The target was the cell wall synthesis protein Wag31 from Pseudonocardiaceae: MPVTAFEARTRQFDRAPIGARGYHEPAVDAFLERVAATLDGDDDLSVSDVHNVAFAKAPLSKRGYDPAAVDAFLRDVEGTLAGLSQSSGYYIAPALEHTHNRKPLWRRR

The starting design was an 81-residue minibinder: SEKEYLEAIARTFARALIERAATHGGEAAEELMEVLRKVEAEPSEEALDILTDLRKALRDAGESKFSDVFFKFAKKFKAIQ

The predicted pose of the binder on its target:
Amino acid sequence: MPVTAFEARTRQFDRAPIGARGYHEPAVDAFLERVAATLDGDDDLSVSDVHNVAFAKAPLSKRGYDPAAVDAFLRDVEGTLAGLSQSSGYYIAPALEHTHNRKPLWRRR
Amino acid sequence: SEKEYLEAIARTFARALIERAATHGGEAAEELMEVLRKVEAEPSEEALDILTDLRKALRDAGESKFSDVFFKFAKKFKAIQ
Repeated sequence: MPVTAFEARTRQFDRAPIGARGYHEPAVDAFLERVAATLDGDDDLSVSDVHNVAFAKAPLSKRGYDPAAVDAFLRDVEGTLAGLSQSSGYYIAPALEHTHNRKPLWRRR
Repeated sequence: SEKEYLEAIARTFARALIERAATHGGEAAEELMEVLRKVEAEPSEEALDILTDLRKALRDAGESKFSDVFFKFAKKFKAIQ
């Protein structure tokens, strides 16, 4: 079941368990807005961008989003971009998964 | 620095929400886009808090209420600009 732009914009996550530091909520939210835009054809996140994304932990005064929940959703996003249920002409290639390039800002321009 | 990090998130967030407002269109969307372009040019932690609240409001409101949300948040951004 592919992720839709609507789902990326509206998906809610539980807070991290008490005593754990979750992902920084604004960072996750901003990334999901880019995911939604990409699914609408207005941005160009790749499978590799989703695979490699990293989020800072929430400030100590906040719990942040549960990392397991966010990671599970991003796995679904990754599969959607790869076109697992549709012919997209784009795959997760093993070579792309072995690349150790710095988190790129390559999508500019 | 942490400040630069938060400002980069705010810039990315503002840009994405400009595109979303543009897709929706209308007078309220254009007003919101104007203030969001200022956030993109001069991001801040205060703006990031408002951006987060805006996204939550859009999620909760449903599309038929987006114009009301756009007007409401355009005022909030103007208050810090």

The site centred on a target helix that presented small nonpolar side chains (Pro26, Ala27, Ala30) beside a row of acids (Glu25, Asp29, Glu33). The target's Ala8 to Gln12 segment and its loop residue Ala56 bordered this patch, and the binder met it with helices 1 and 3. All structures were computed, and every effect on binding was judged from a prediction model's assessment of the interface, not measured.

The first design carried R55V and scored far below the start. Arg55, on binder helix 3, had formed salt bridges with the target's Asp29 and Glu33 and hydrogen bonds to the backbone of its Ala8 and Arg9. A short, uncharged valine can do neither, which probably explains why the binder could no longer be placed reliably.

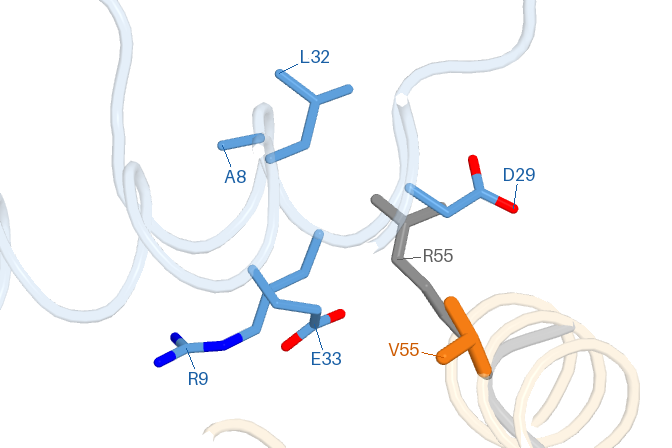
R55V laid onto the earlier design's pose near target Ala8, Arg9, Asp29 and Glu33, with the old side chain gray, the new one orange and target residues blue. Dashes in these pictures mark polar contacts in a single prediction; the discussion ignores those that don't recur across predictions.

With R20Y, computed binding went down sharply. Arg20, on binder helix 1, had paired with target Glu33 while lying against target Arg9, despite their shared positive charge. Tyrosine offered the acid no countercharge, and the prediction settled on no trustworthy arrangement.

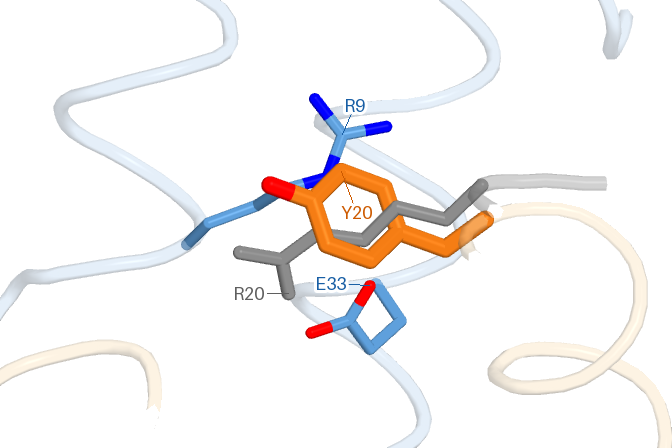
R20Y beside target Arg9 and Glu33.

Combining I9F with R55Y ranked far worse than the start. Binder Ile9, on helix 1, had rested on target Pro26 and Ala27, and Arg55 had held its polar network, but the variant's placement was too uncertain to read contacts from. Losing the arginine may have been enough, as with valine, though the swaps could not be separated.

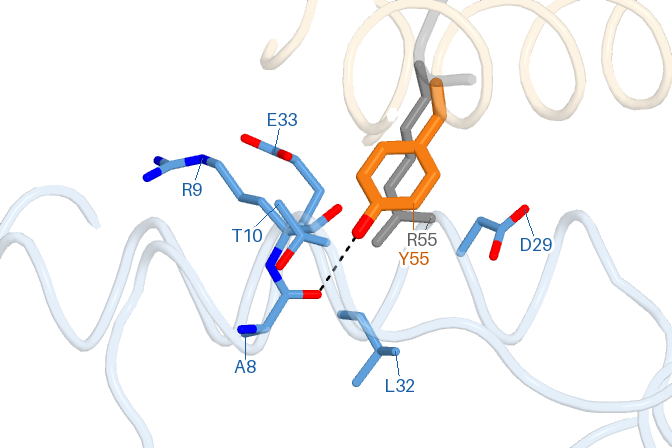
R55Y among target Ala8, Arg9, Asp29 and Glu33.

The pair Y5L and L17M, both on helix 1, scored about level with the start, which remained the current lead. Binder Tyr5 had leaned on target Ala56, whereas leucine only grazed it. Binder Met17 lay against target Glu33, as Leu17 had.

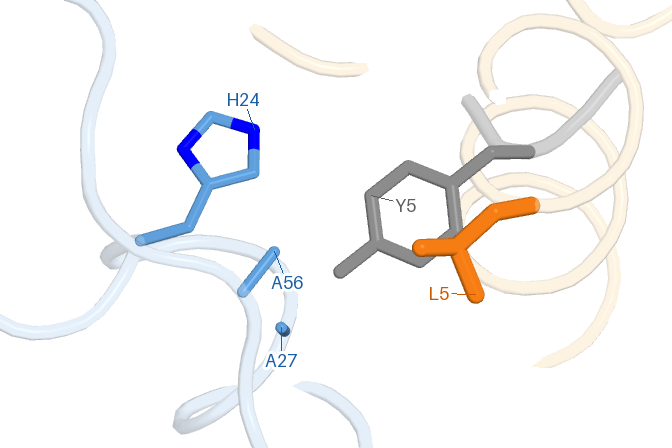
Y5L near target His24, Ala27 and Ala56.

L17M alone improved the modelled interface greatly, and this design became the current lead. The side chain still met target Glu33, while elsewhere binder Lys56 gained a salt bridge to target Glu25 and came near the like-charged target Arg15. Unbranched, flexible methionine may have let the helices seat better. The comparison also suggested that Y5L had cancelled this benefit in the previous design.

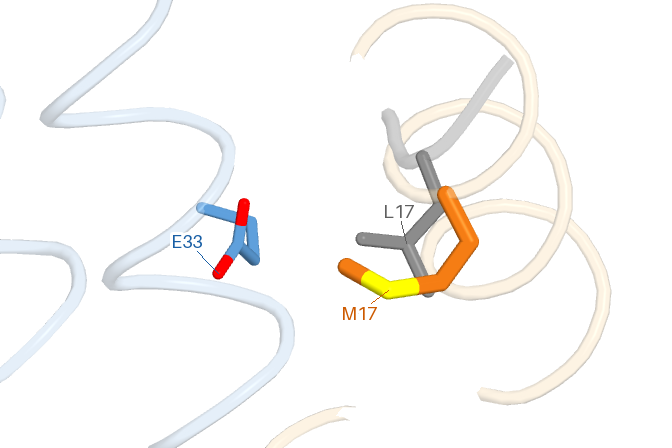
L17M next to target Glu33.

Adding R20I gave a design expected to be a much weaker binder. Isoleucine could not reproduce the salt bridge from binder Arg20 to target Glu33, and no dependable docking emerged. As with tyrosine, the missing charge was a likely cause.

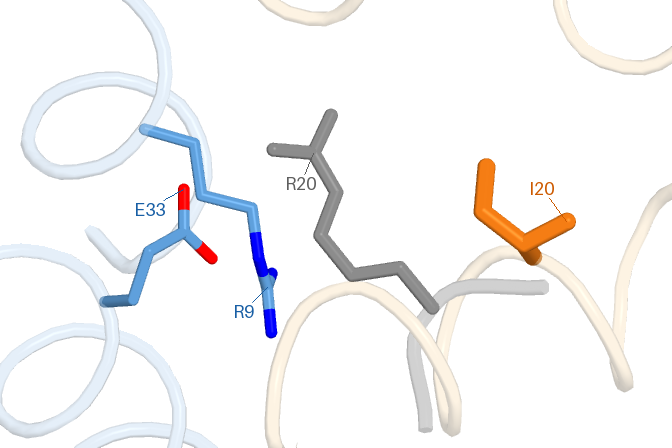
R20I laid onto the earlier design's pose, with target Arg9 and Glu33.

The swap F13L scored above the current lead and was carried forward with Met17. On binder helix 1, leucine covered the same target residues as phenylalanine had in that lead (Pro26, Asp29 and Ala30), and neighbouring Thr12 gained contact with target Ala30. A smaller hydrophobic group plausibly allowed a closer approach to the target helix.

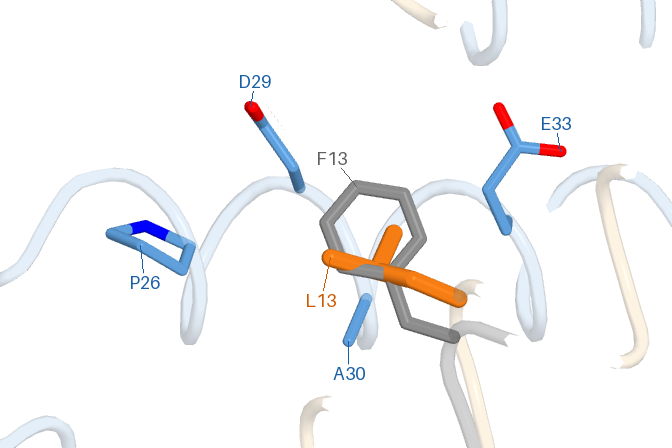
F13L facing target Pro26, Asp29, Ala30 and Glu33.

The modelled interface deteriorated badly with M17R. Arginine might seem a natural partner for target Glu33, which Met17 had touched, but it found no lasting contact. The binder shifted, and its Arg20 lost both Glu33 and Arg9 on the target. Another positive charge one helical turn from Arg20 may have disturbed the existing pairing.

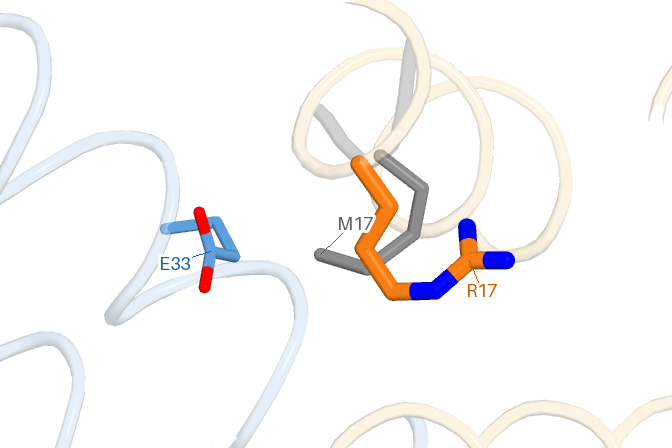
M17R with target Glu33.

Y5H left computed binding essentially unchanged and was not kept. Histidine gave up the tyrosine's contact with target Ala56 and found no consistent replacement, suggesting that this contact mattered little to the current lead.

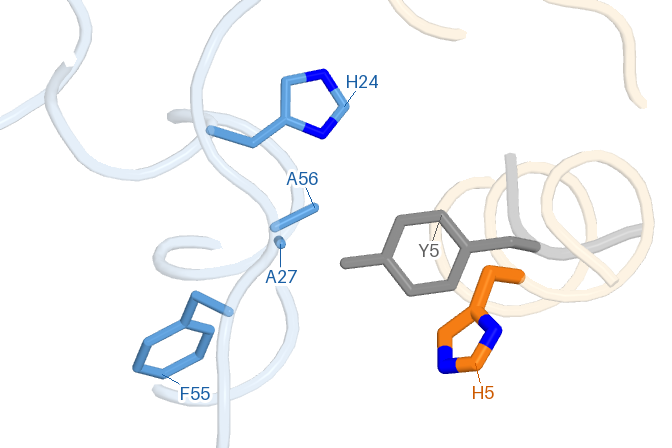
Y5H near target His24, Ala27, Phe55 and Ala56.

The L48F design ranked far worse than the current lead. Leu48, on binder helix 3, had sat against target Pro26. Phenylalanine kept that contact and reached target His24, while binder Tyr5 came away from target Ala56. The ring was perhaps too bulky for the helices to sit as before, so touching more of the target brought no advantage.

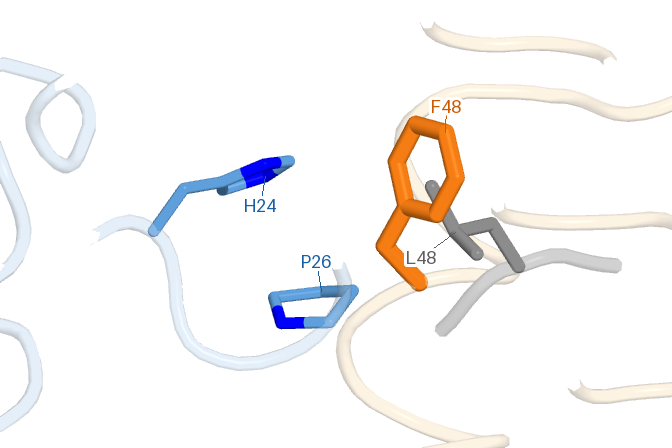
L48F beside target His24 and Pro26.

K56R made no appreciable difference to the ranking, so lysine stayed. Either side chain reached from binder helix 3 to form a salt bridge with target Glu25, consistent with charge mattering more than shape there.

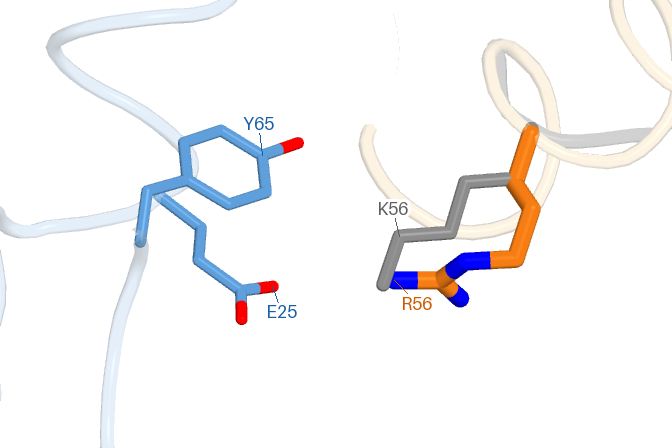
K56R with target Glu25 and Tyr65.

A design with F71K scored roughly even with the current lead and was set aside. Position 71 lay on binder helix 4, where neither residue engaged the target consistently. An unchanged interface, however, said little about how well the binder's own fold would tolerate the new charge.

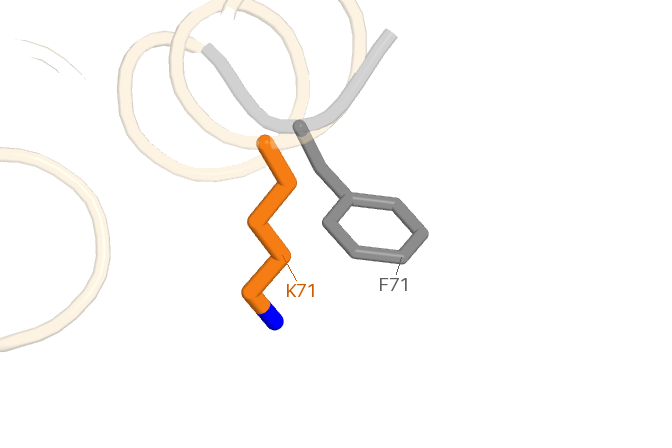
F71K, with no target residue close enough to be drawn.

Together, I9A and D49I sent computed binding steeply down. Binder Ile9 had fitted against target Pro26 and Ala27, but alanine merely brushed Pro26 and Ala30, and binder Tyr5 now met Ala27. On helix 3, Ile49 lost the salt bridge that Asp49 had made with target Lys62. The thinner packing, the lost charge pair or both could have been responsible.

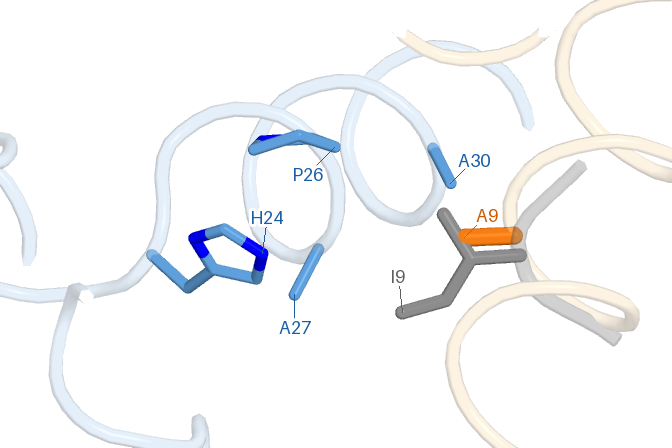
I9A near target His24, Pro26, Ala27 and Ala30.

Y5M was expected to bind about as well as the current lead, which kept its tyrosine. Methionine made only glancing contact with target Ala56. Since histidine had also been tolerated, loosening that contact did not explain the apparent cost of Y5L earlier.

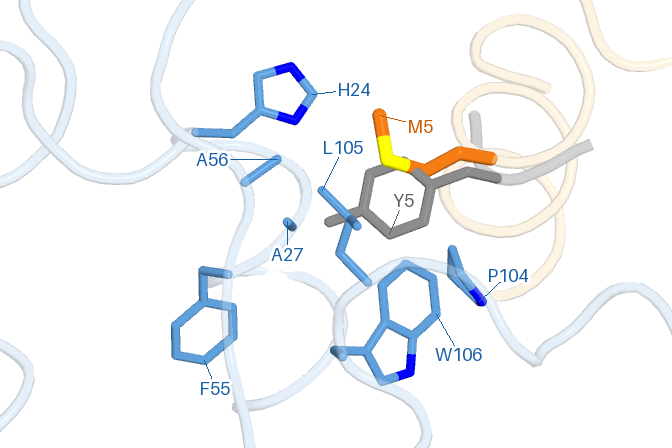
Y5M with nearby target residues, including His24, Ala56 and Trp106.

T12W scored far below the current lead. Thr12, on binder helix 1, had nestled against target Ala30 and Arg34, yet the much larger tryptophan lost Arg34 and hardly met Ala30. There was probably too little room between the helices for its ring system.

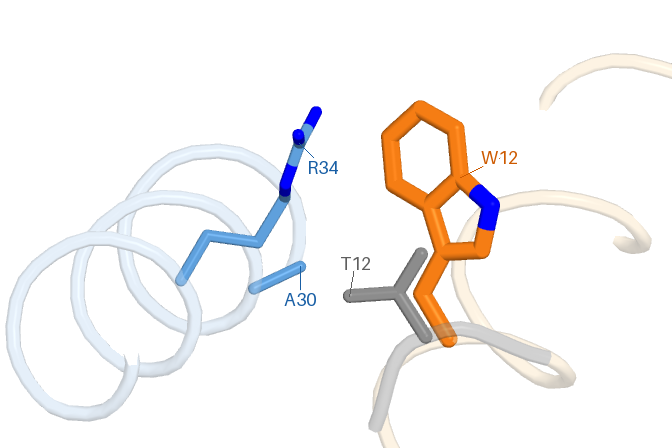
T12W opposite target Ala30 and Arg34.

The modelled interface held steady with I9V, and isoleucine was retained. Valine, also branched but one carbon smaller, preserved the contacts with target Pro26 and Ala27, so modest trimming appeared acceptable.

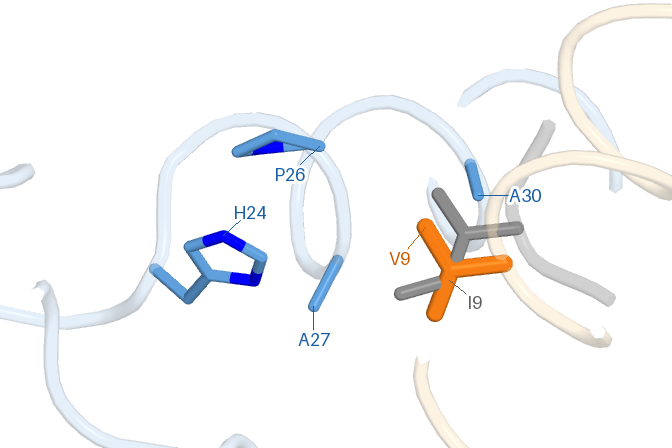
I9V near target His24, Pro26, Ala27 and Ala30.

R20I, now on the lead containing Leu13, again ranked far worse. Ile20 held on to neither of the arginine's target partners, Arg9 and Glu33, and binder Tyr5 lost target Ala56. Binder Thr52 gained contact with target Pro26, and binder Asp60 hydrogen-bonded to target Gln12, but these evidently did not compensate.

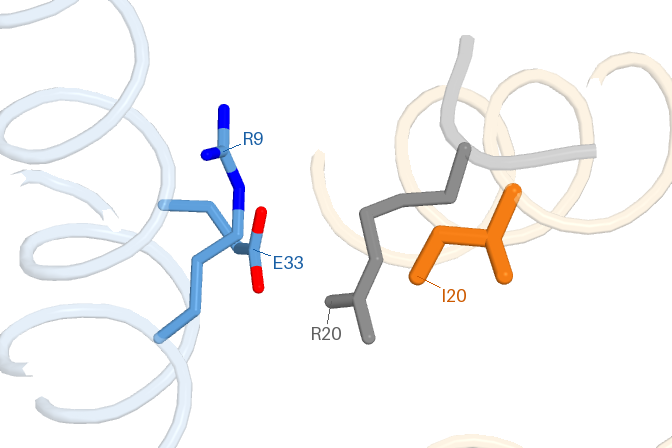
R20I alongside target Arg9 and Glu33.

With L6E and T23K, both on helix 1, computed binding went up, and both swaps were kept. Binder Leu6 had only skimmed target His24, whereas Glu6 lay against it and formed a hydrogen bond. Binder Thr23 had lacked a regular partner, whereas Lys23 formed salt bridges with target Asp40 and Asp42, despite approaching the positive target Arg9. Both additions made chemical sense, but neither was tested alone.

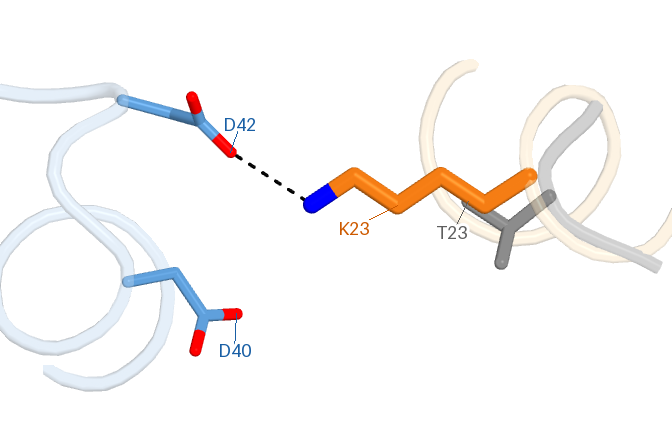
T23K with target Asp40 and Asp42.

That design, carrying L6E, F13L, L17M and T23K, was the best overall, ranking far better than the start with a confidently predicted interface: SEKEYEEAIARTLARAMIERAAKHGGEAAEELMEVLRKVEAEPSEEALDILTDLRKALRDAGESKFSDVFFKFAKKFKAIQ

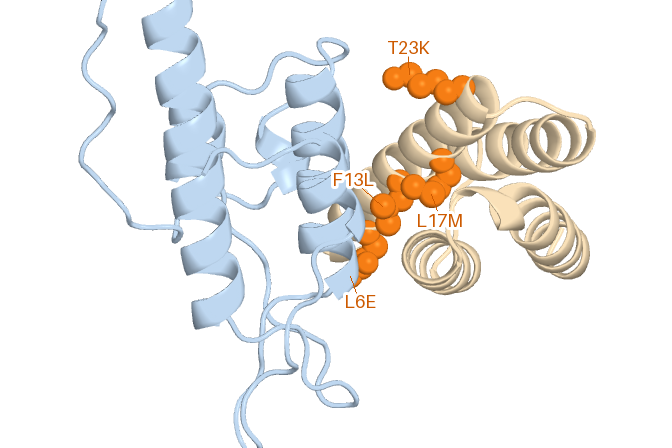
The whole final complex, with the target pale blue, the binder pale orange and side chains that differ from the start as orange spheres.

Against this target, the predictions favored a binder with arginines at positions 20 and 55, both reaching target Glu33 and the latter also engaging target Asp29 and the Ala8 and Arg9 backbone. Along the target helix they favored side chains of modest size: isoleucine or valine at binder position 9, threonine at 12, leucine at 13 and 48, and flexible methionine at 17. Around that centre, lysine or arginine at 56 suited target Glu25. The best design also matched binder Glu6 to target His24, binder Lys23 to target Asp40 and Asp42, and binder Asp49 to target Lys62, although their separate contributions remained unresolved. Binder position 71 tolerated lysine, and position 5 accepted histidine or methionine, with leucine more doubtful. The changes to avoid, by these predictions, were replacing Arg20 or Arg55, placing arginine at 17, and putting large aromatic rings at 12 or 48.